User: An isoleucine on one helix of the transposon-transfer assisting protein from Clostridia sits ringed by heavy-chain side chains in this antibody Fv model. Which mutations suit the site around it?

Target: MDKKFTVEESNLICIFAGESRTEVIKDISRALKHLEEDALIELSGKVLEKLNGMSDEEFARIDLTAAE

Starting Fv: VH: EVQLQQSGPELVKPGASVKVSCKASGYTFTAYIMYWVKQSHGKSLEWIGYIYFYFEIASYNQKFKGKATLTVDKSSSTAFMHLNSLTSEDSAVYYCARSQPGGQRAMAYWGQGTSVTVSS VL: DIVLTQSPASLAVSLGQRATISCKASQSVTYGGRSYLNWYQQKPGQPPKLLIYAASNLHSAIPARFSGSGSGTDFTLNIHPVQEEDAATYYCQQNDGHPLTFGGGTKLEIK

This is the structural model for those sequences.
């Protein structure tokens, strides 16, 4: 399976709401405004960059269950 | 199904500390947020803080910074809340609650509550 | 802080009728078209129980007689038809802004 997210990134995505790429982007973007920890801010930025750089169809094929 | 089991009631003297535990069972994944909520007698609910369980990174209501400390032990699937320098104003029922994937970080599952009573 | 004002503080509704509970936020809790407003039920001696998340989404295993609506600053919880087991206190809660806040609660009694 071709996975574009690291384990850390997958765990972040699983926390945030929505089954679609767009909904995850929105929720992470909202949460980012309240994050105080630099490591989590940086991780969130990397995840948002990857999500914005892929299509909805690419996102739907990613298996996030392995992060759990 | 997800179940949250909290530690038992605490009766303590002013100035003491207490550590409330919240053990999760049912699923073993760690990609969730654990919330802590205070309910004083006759009052509404107050958010104390939450902790990203996997990342072990907490965020606090400013009102509770210095009062509460949130930690986790991933190996035992247990979250902890430490309350220091207790006063009568800290007497309340304390809940843990966790999110679930796809629930938009709502407090989907709740522990049974831990009563903390501070008396002289 | 985002203040959530619930009304009424209490209401008594006849079995089988409709209960309507309002939650008004001091500022919008809607971001990107999503409303970060949740509803909980709490019975005496029990923890709160999630009913509705994101203003209108029914949580798993919650009966369809519960429904939520609203956006921005004005939100409503409806219970129809009201049943005896619905006697409880209902809380709205926002998770858009920090600190996270709850409404003051609405106590529902069955006549």
């Amino acid at each position: 399976m071709d996975k574009k997210f690291t384990v850390e990134e997958s765990n972040l995505i699983c926390i945030f709401a929505g089954e679609s790429r767009t909904e995850v982007i929105k929720d992470i973007s909202r949460a980012l405004k309240h994050l105080e920890e630099d490591a989590l801010i940086e991780l969130s930025g990397k995840v948002l960059e990857k999500l914005n750089g892929m299509s909805d169809e690419e996102f739907a094929r990613i298996d996030l269950t392995a992060a759990e | 199904e997800v179940q949250l089991q909290q530690s038992g009631p605490e009766l303590v003297k002013p100035g003491a500390s207490v550590k409330v535990s919240c053990k999760a069972s049912g699923y073993t994944f760690t990609a969730y947020i654990m919330y802590w909520v205070k309910q004083s007698h006759g009052k509404s609910l107050e958010w104390i803080g939450y902790i990203y369980f996997y990342f072990e990174i907490a965020s606090y209501n400013q009102k509770f910074k210095g009062k509460a400390t949130l930690t986790v032990d991933k190996s035992s699937s247990t979250a902890f809340m430490h309350l220091n320098s207790l006063t009568s104003e800290d007497s309340a029922v304390y809940y843990c609650a966790r999110s679930q994937p796809g629930g938009q970080r709502a407090m989907a599952y709740w522990g049974q509550g831990t009563s903390v009573t501070v008396s002289s | 802080d985002i203040v959530l004002t619930q009304s009424p503080a209490s209401l008594a509704v006849s079995l089988g009728q409709r209960a309507t509970i309002s939650c008004k936020a001091s500022q919008s809790v809607t971001y990107g078209g999503r409303s970060y407003l949740n509803w909980y039920q709490q019975k005496p001696g029990q923890p709160p129980k999630l009913l509705i998340y994101a203003a209108s989404n029914l949580h798993s295993a919650i009966p369809a007689r519960f429904s939520g609506s609203g956006s921005g600053t004005d939100f409503t919880l409806n219970i129809h038809p009201v049943q005896e087991e619905d006697a409880a206190t209902y809380y709205c809660q926002q998770n858009d802004g920090h600190p996270l806040t709850f409404g003051g609660g609405t106590k529902l009694e069955i006549k």

Reply: That is I15, part of a hydrophobic patch facing VH, while VL faces a charged stretch from E23 to H34. All structures and binding effects here come from calculation, not experiment. Numbering is sequential along each chain, and residues without a VH or VL label are the target's. Each mutant is compared with the reference, the best design so far.

User: What about VH I33→F and Y54→M with VL R34→I and Y36→H?

Reply: VH I33 touches I15, and VH Y54 lies against E8 and N11. VL R34 pairs with E23 and D27, while VL Y36 meets D27 and R30. The mutant is predicted to bind much more weakly, with no reliable pose. Losing the salt bridges may contribute.

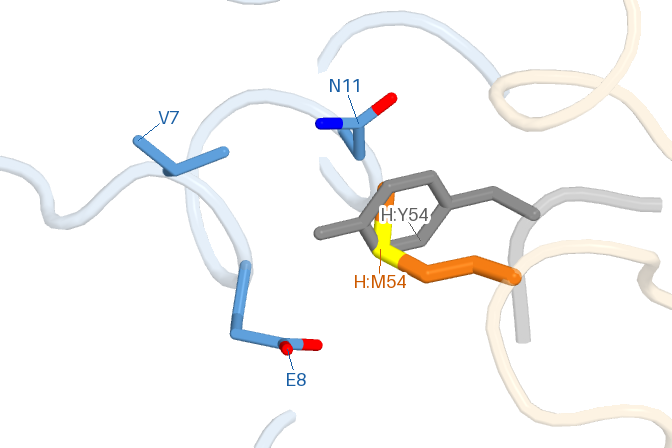
VH Y54→M overlaid on the reference pose near V7, E8 and N11, with the old side chain gray, the new one orange and target residues blue. Dashes in these pictures mark polar contacts in a single prediction; some don't hold up in repeat predictions, and the text doesn't count them.

User: And VL G32→E alone?

Reply: The glycine makes a backbone hydrogen bond with K26. The predicted effect is positive, so this becomes the reference. Glutamate keeps the bond and adds packing against K26, whose positive charge plausibly suits it, although VL D96 loses a backbone bond to R30.

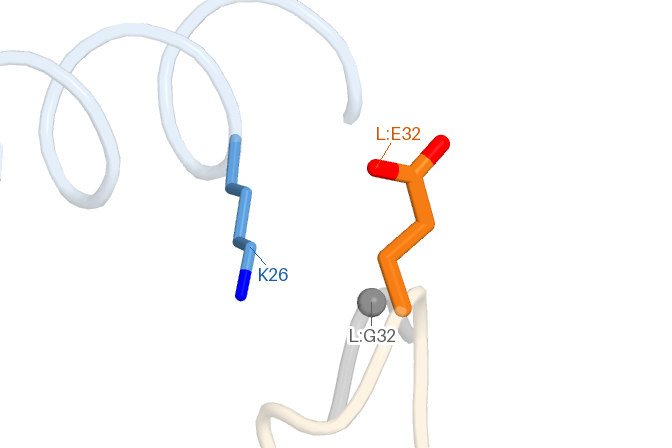
VL G32→E beside K26.

User: How do VH F55→H and G102→I fare with VL E32→D and G97→E?

Reply: VH F55 contacts E8, L12, I15, L40 and L43, and VL E32 holds K26. VH G102 grazes A17 and G18, and VL G97 grazes H34. The calculation strongly disfavors the set and cannot place it confidently. Histidine may be too polar for that patch.

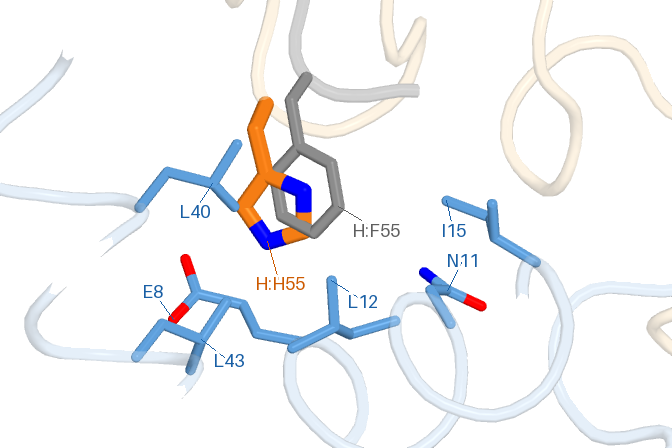
VH F55→H among E8, N11, L12, I15, L40 and L43.

User: Suppose VH F29→M, Y32→G and F55→R join VL R34→E?

Reply: VH F29 rests on T65, VH Y32 brushes I15, VH F55 covers the hydrophobic patch, and VL R34 pairs with E23. Predicted binding is far weaker, and the pose is uncertain. A charge among leucines and an acid facing E23 are both suspects.

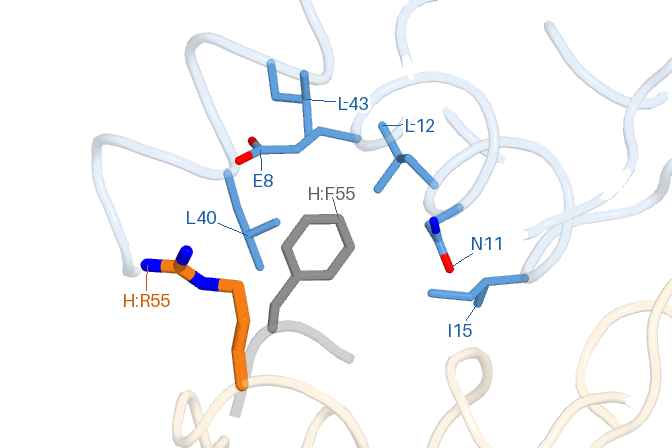
VH F55→R overlaid on the reference pose near E8, N11, L12, I15, L40 and L43.

User: What happens with VH Y54→A and VL Y31→W?

Reply: VH Y54 touches E8, N11 and E68, and VL Y31 lies on R30. The predicted effect is negative. Alanine retains only N11, while tryptophan reaches K26 as well as R30. D27 switches salt-bridge partners from VH R105 to VL R34, which stops packing on E23. The lost tyrosine surface may outweigh the gain.

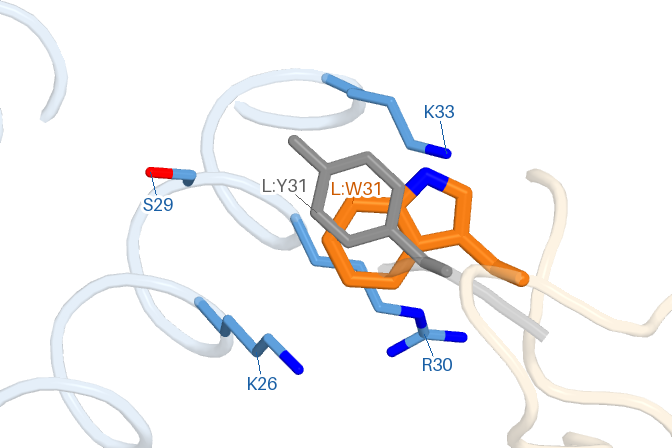
VL Y31→W near K26, S29, R30 and K33.

User: And VL Y31→V, R34→K, D96→N and G97→L?

Reply: VL Y31 contacts R30, VL R34 pairs with E23, VL D96 bonds with R30 and H34, and VL G97 skims H34. This mutant is strongly disfavored by the calculation and has no dependable pose. Less packing and charge pairing at R30 could be responsible.

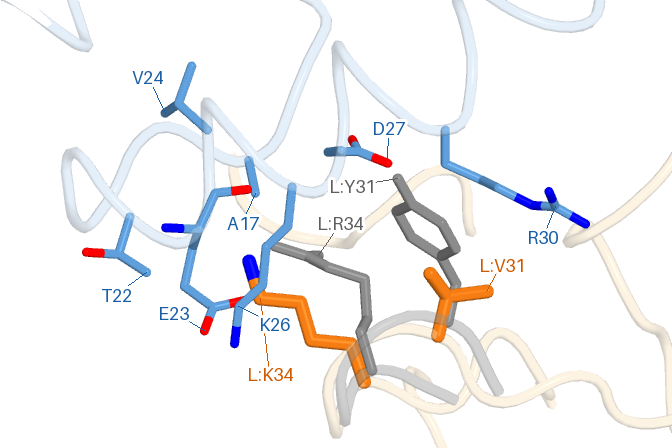
VL R34→K and Y31→V overlaid on the reference pose near E23, K26, D27 and R30.

User: What if VH F29→I and Y54→L accompany VL Y31→W and D96→N?

Reply: VH F29 touches T65, and VH Y54 meets E8, N11 and E68. VL Y31 and D96 both engage R30. The predicted effect is strongly negative, with no trustworthy pose. Leucine cannot hydrogen-bond through its side chain and asparagine cannot form a salt bridge, but neither change is isolated.

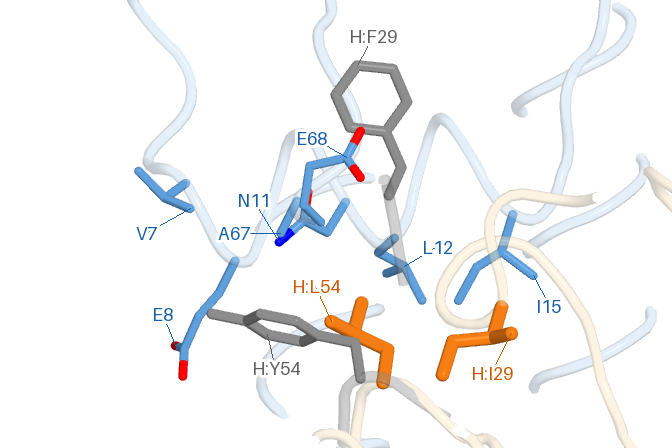
VH Y54→L and F29→I near E8, N11 and E68.

User: How about VH I57→V and R105→Q?

Reply: VH I57 contacts E37 and L40, while VH R105 lies on I15 and F16 and pairs with D27. The mutant is predicted to bind more tightly, and both mutations carry forward. Valine keeps its neighbors, and glutamine retains only F16. VH A31 gains C14, and VL Y36 and N95 gain hydrogen bonds to R30. Removing a positive charge near R30 may help, though valine could share the credit.

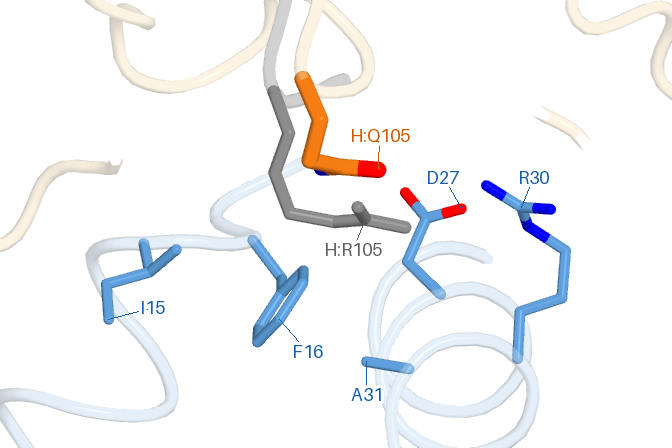
VH R105→Q near I15, F16, D27, R30 and A31.

User: Does VH Y32→F matter?

Reply: The tyrosine only brushes I15. Predicted binding is essentially unchanged, so the reference stands. Phenylalanine makes the same marginal contact, suggesting that the hydroxyl contributes little.

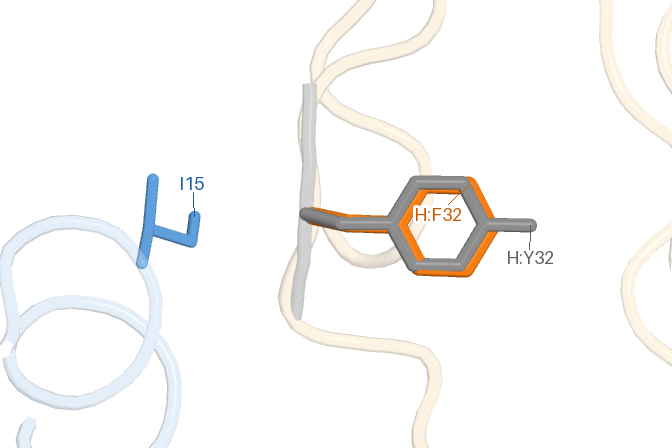
VH Y32→F beside I15.

User: What of VH A31→R, Y52→S and G102→D with VL E32→D?

Reply: VH A31 touches N11 and C14, and VH Y52 spans I15, L35 and L40. VH G102 bonds backbone to backbone with A17, and VL E32 holds K26. The calculation heavily disfavors this mutant, leaving its placement unresolved. Serine would probably leave a gap where the ring sits.

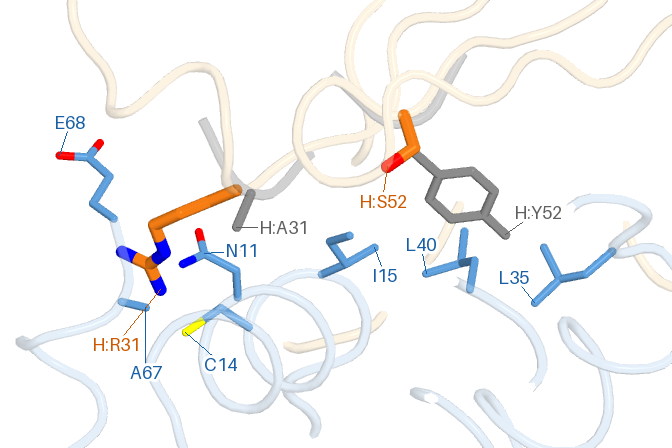
VH Y52→S and A31→R overlaid on the reference pose near N11, C14, I15, L35 and L40.

User: And VH Y52→K with VL Y31→F?

Reply: VH Y52 covers I15, L35 and L40, and VL Y31 rests on K26 and R30. Much weaker binding is predicted, without a credible pose. Lysine against hydrophobic residues seems a likelier cause than the lost VL hydroxyl.

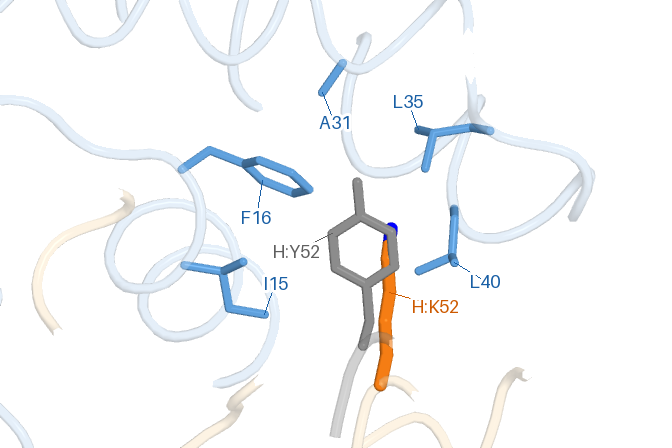
VH Y52→K among I15, F16, A31, L35 and L40.

User: How do VH F29→V, A31→D and F55→L do with VL Y36→K?

Reply: VH F29 touches E68, VH A31 meets N11 and C14, and VH F55 fills the patch around L12. VL Y36 hydrogen-bonds to D27 and R30. The predicted effect is large and negative, and no firm pose emerges. Leucine may underfill the patch, and lysine may repel R30.

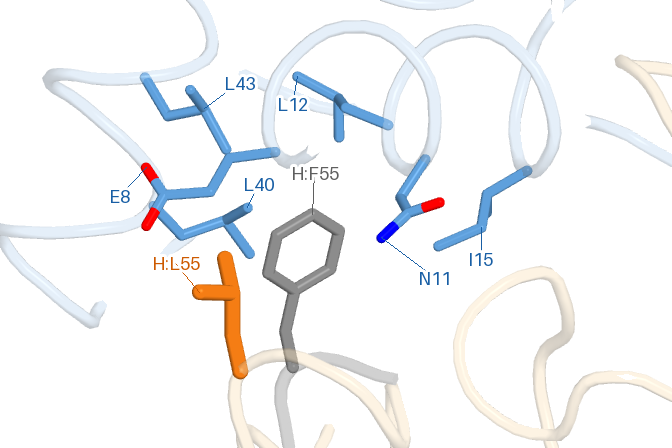
VH F55→L among E8, N11, L12, I15, L40 and L43.

User: What about VH P101→G with VL Y36→G, D96→Q and H98→K?

Reply: VH P101 skims C14 and A17, and VL Y36 bonds with D27 and R30. VL D96 grazes R30 and H34, and VL H98 lies against H34. The mutant is predicted to bind far more weakly, with its pose in doubt. The glycines could loosen the loops, and one removes the tyrosine's contacts.

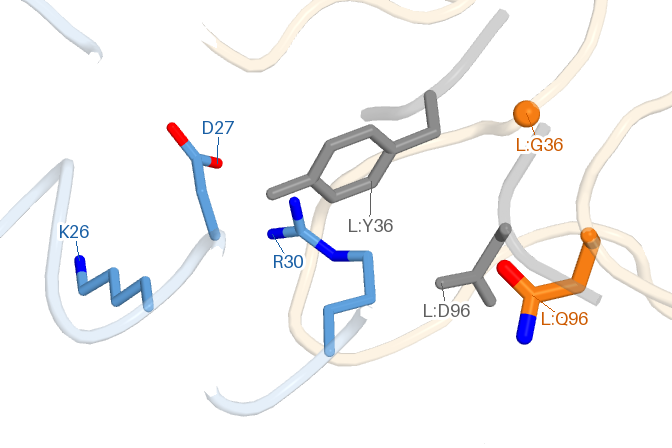
VL D96→Q and Y36→G near K26, D27 and R30.

User: And VH F29→S and A31→L with VL R34→K and N95→E?

Reply: VH F29 touches E68, and VH A31 meets N11 and C14. VL R34 pairs with E23 and D27, and VL N95 has a backbone bond to R30. The calculation favors this set, making it the reference. Serine hydrogen-bonds to E68, leucine adds I15, lysine keeps both salt bridges, and glutamate keeps the backbone bond. VH T30 and Y54 gain hydrogen bonds to E68 and N11 respectively, while VL Y36 loses its bond to R30. Fuller packing and new polar contacts may explain the gain, but no single mutation can be credited.

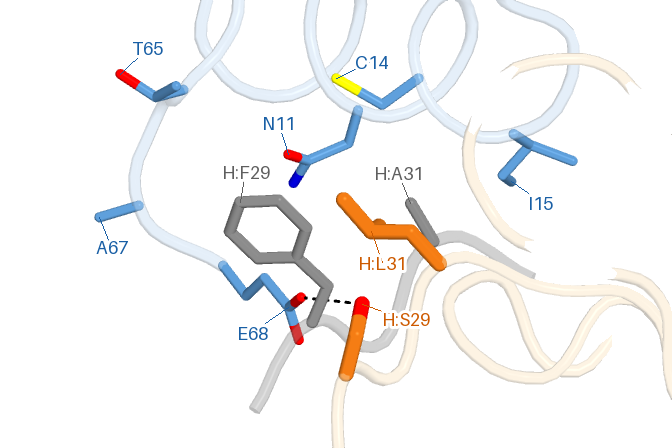
VH A31→L and F29→S near N11, C14, I15 and E68.

User: What does VH F55→A do?

Reply: The ring packs against L12, I15, L40 and L43. Predicted binding becomes much weaker. Alanine keeps no lasting target contact, and since nothing else is mutated, this points directly to a need for the ring's hydrophobic bulk.

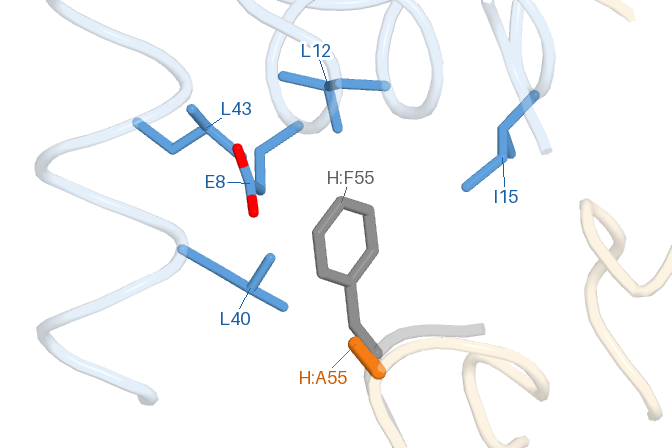
VH F55→A near E8, L12, I15, L40 and L43.

User: And VH Y50→F, Y52→K, Y54→S and V57→T?

Reply: VH Y50 has no persistent contact, while VH Y52 covers I15, F16, L35 and L40. VH Y54 bonds with E8 and N11, and VH V57 touches E37 and L40. The set is strongly disfavored by the calculation, with no convincing pose. It probably strips too much nonpolar surface from CDR-H2.

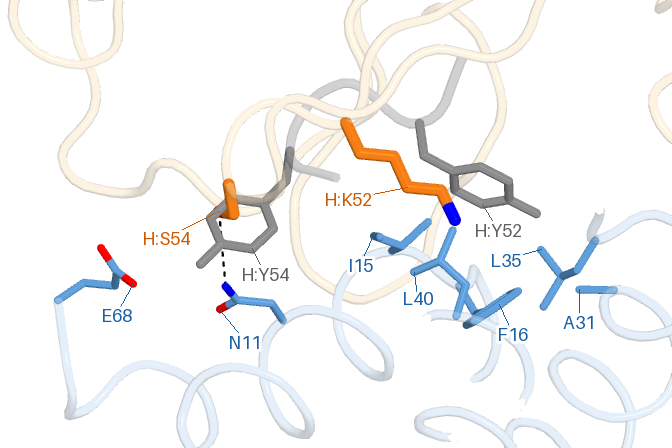
VH Y52→K and Y54→S near N11, I15, F16, L35 and L40.

User: Which design comes out best overall?

Reply: It carries VH F29→S, A31→L, I57→V and R105→Q with VL G32→E, R34→K and N95→E. It is predicted to bind much more tightly than the start, with a confidently modelled interface.

Final Fv: VH: EVQLQQSGPELVKPGASVKVSCKASGYTSTLYIMYWVKQSHGKSLEWIGYIYFYFEVASYNQKFKGKATLTVDKSSSTAFMHLNSLTSEDSAVYYCARSQPGGQQAMAYWGQGTSVTVSS VL: DIVLTQSPASLAVSLGQRATISCKASQSVTYEGKSYLNWYQQKPGQPPKLLIYAASNLHSAIPARFSGSGSGTDFTLNIHPVQEEDAATYYCQQEDGHPLTFGGGTKLEIK

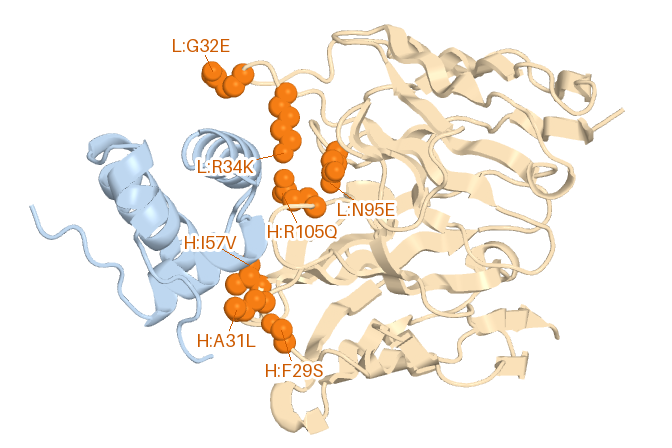
The final complex, with the target pale blue, the binder pale orange and side chains that differ from the start as orange spheres.

User: So what does this target want?

Reply: The predictions favor hydrophobic cover around I15, with aromatic rings at VH 52 and 55 flanked by aliphatic side chains at VH 31, 33 and 57. At the polar rim, they favor tyrosine at VH 54 for E8 and N11, and small hydroxyl side chains at VH 29 and 30 for E68. Neutral glutamine serves at VH 105, between F16 and R30.

Along the charged stretch, the favored pattern is glutamate at VL 32 beside K26, a positive charge at VL 34 for E23 and D27, tyrosines at VL 31 and 36 against R30, and aspartate at VL 96 near K33 and H34.

The calculations argue against shrinking or charging the CDR-H2 aromatics, removing the positive charge at VL 34, or replacing VL Y36. The evidence is firmest for VH F55, because the other warnings rest on mutants with several changes at once.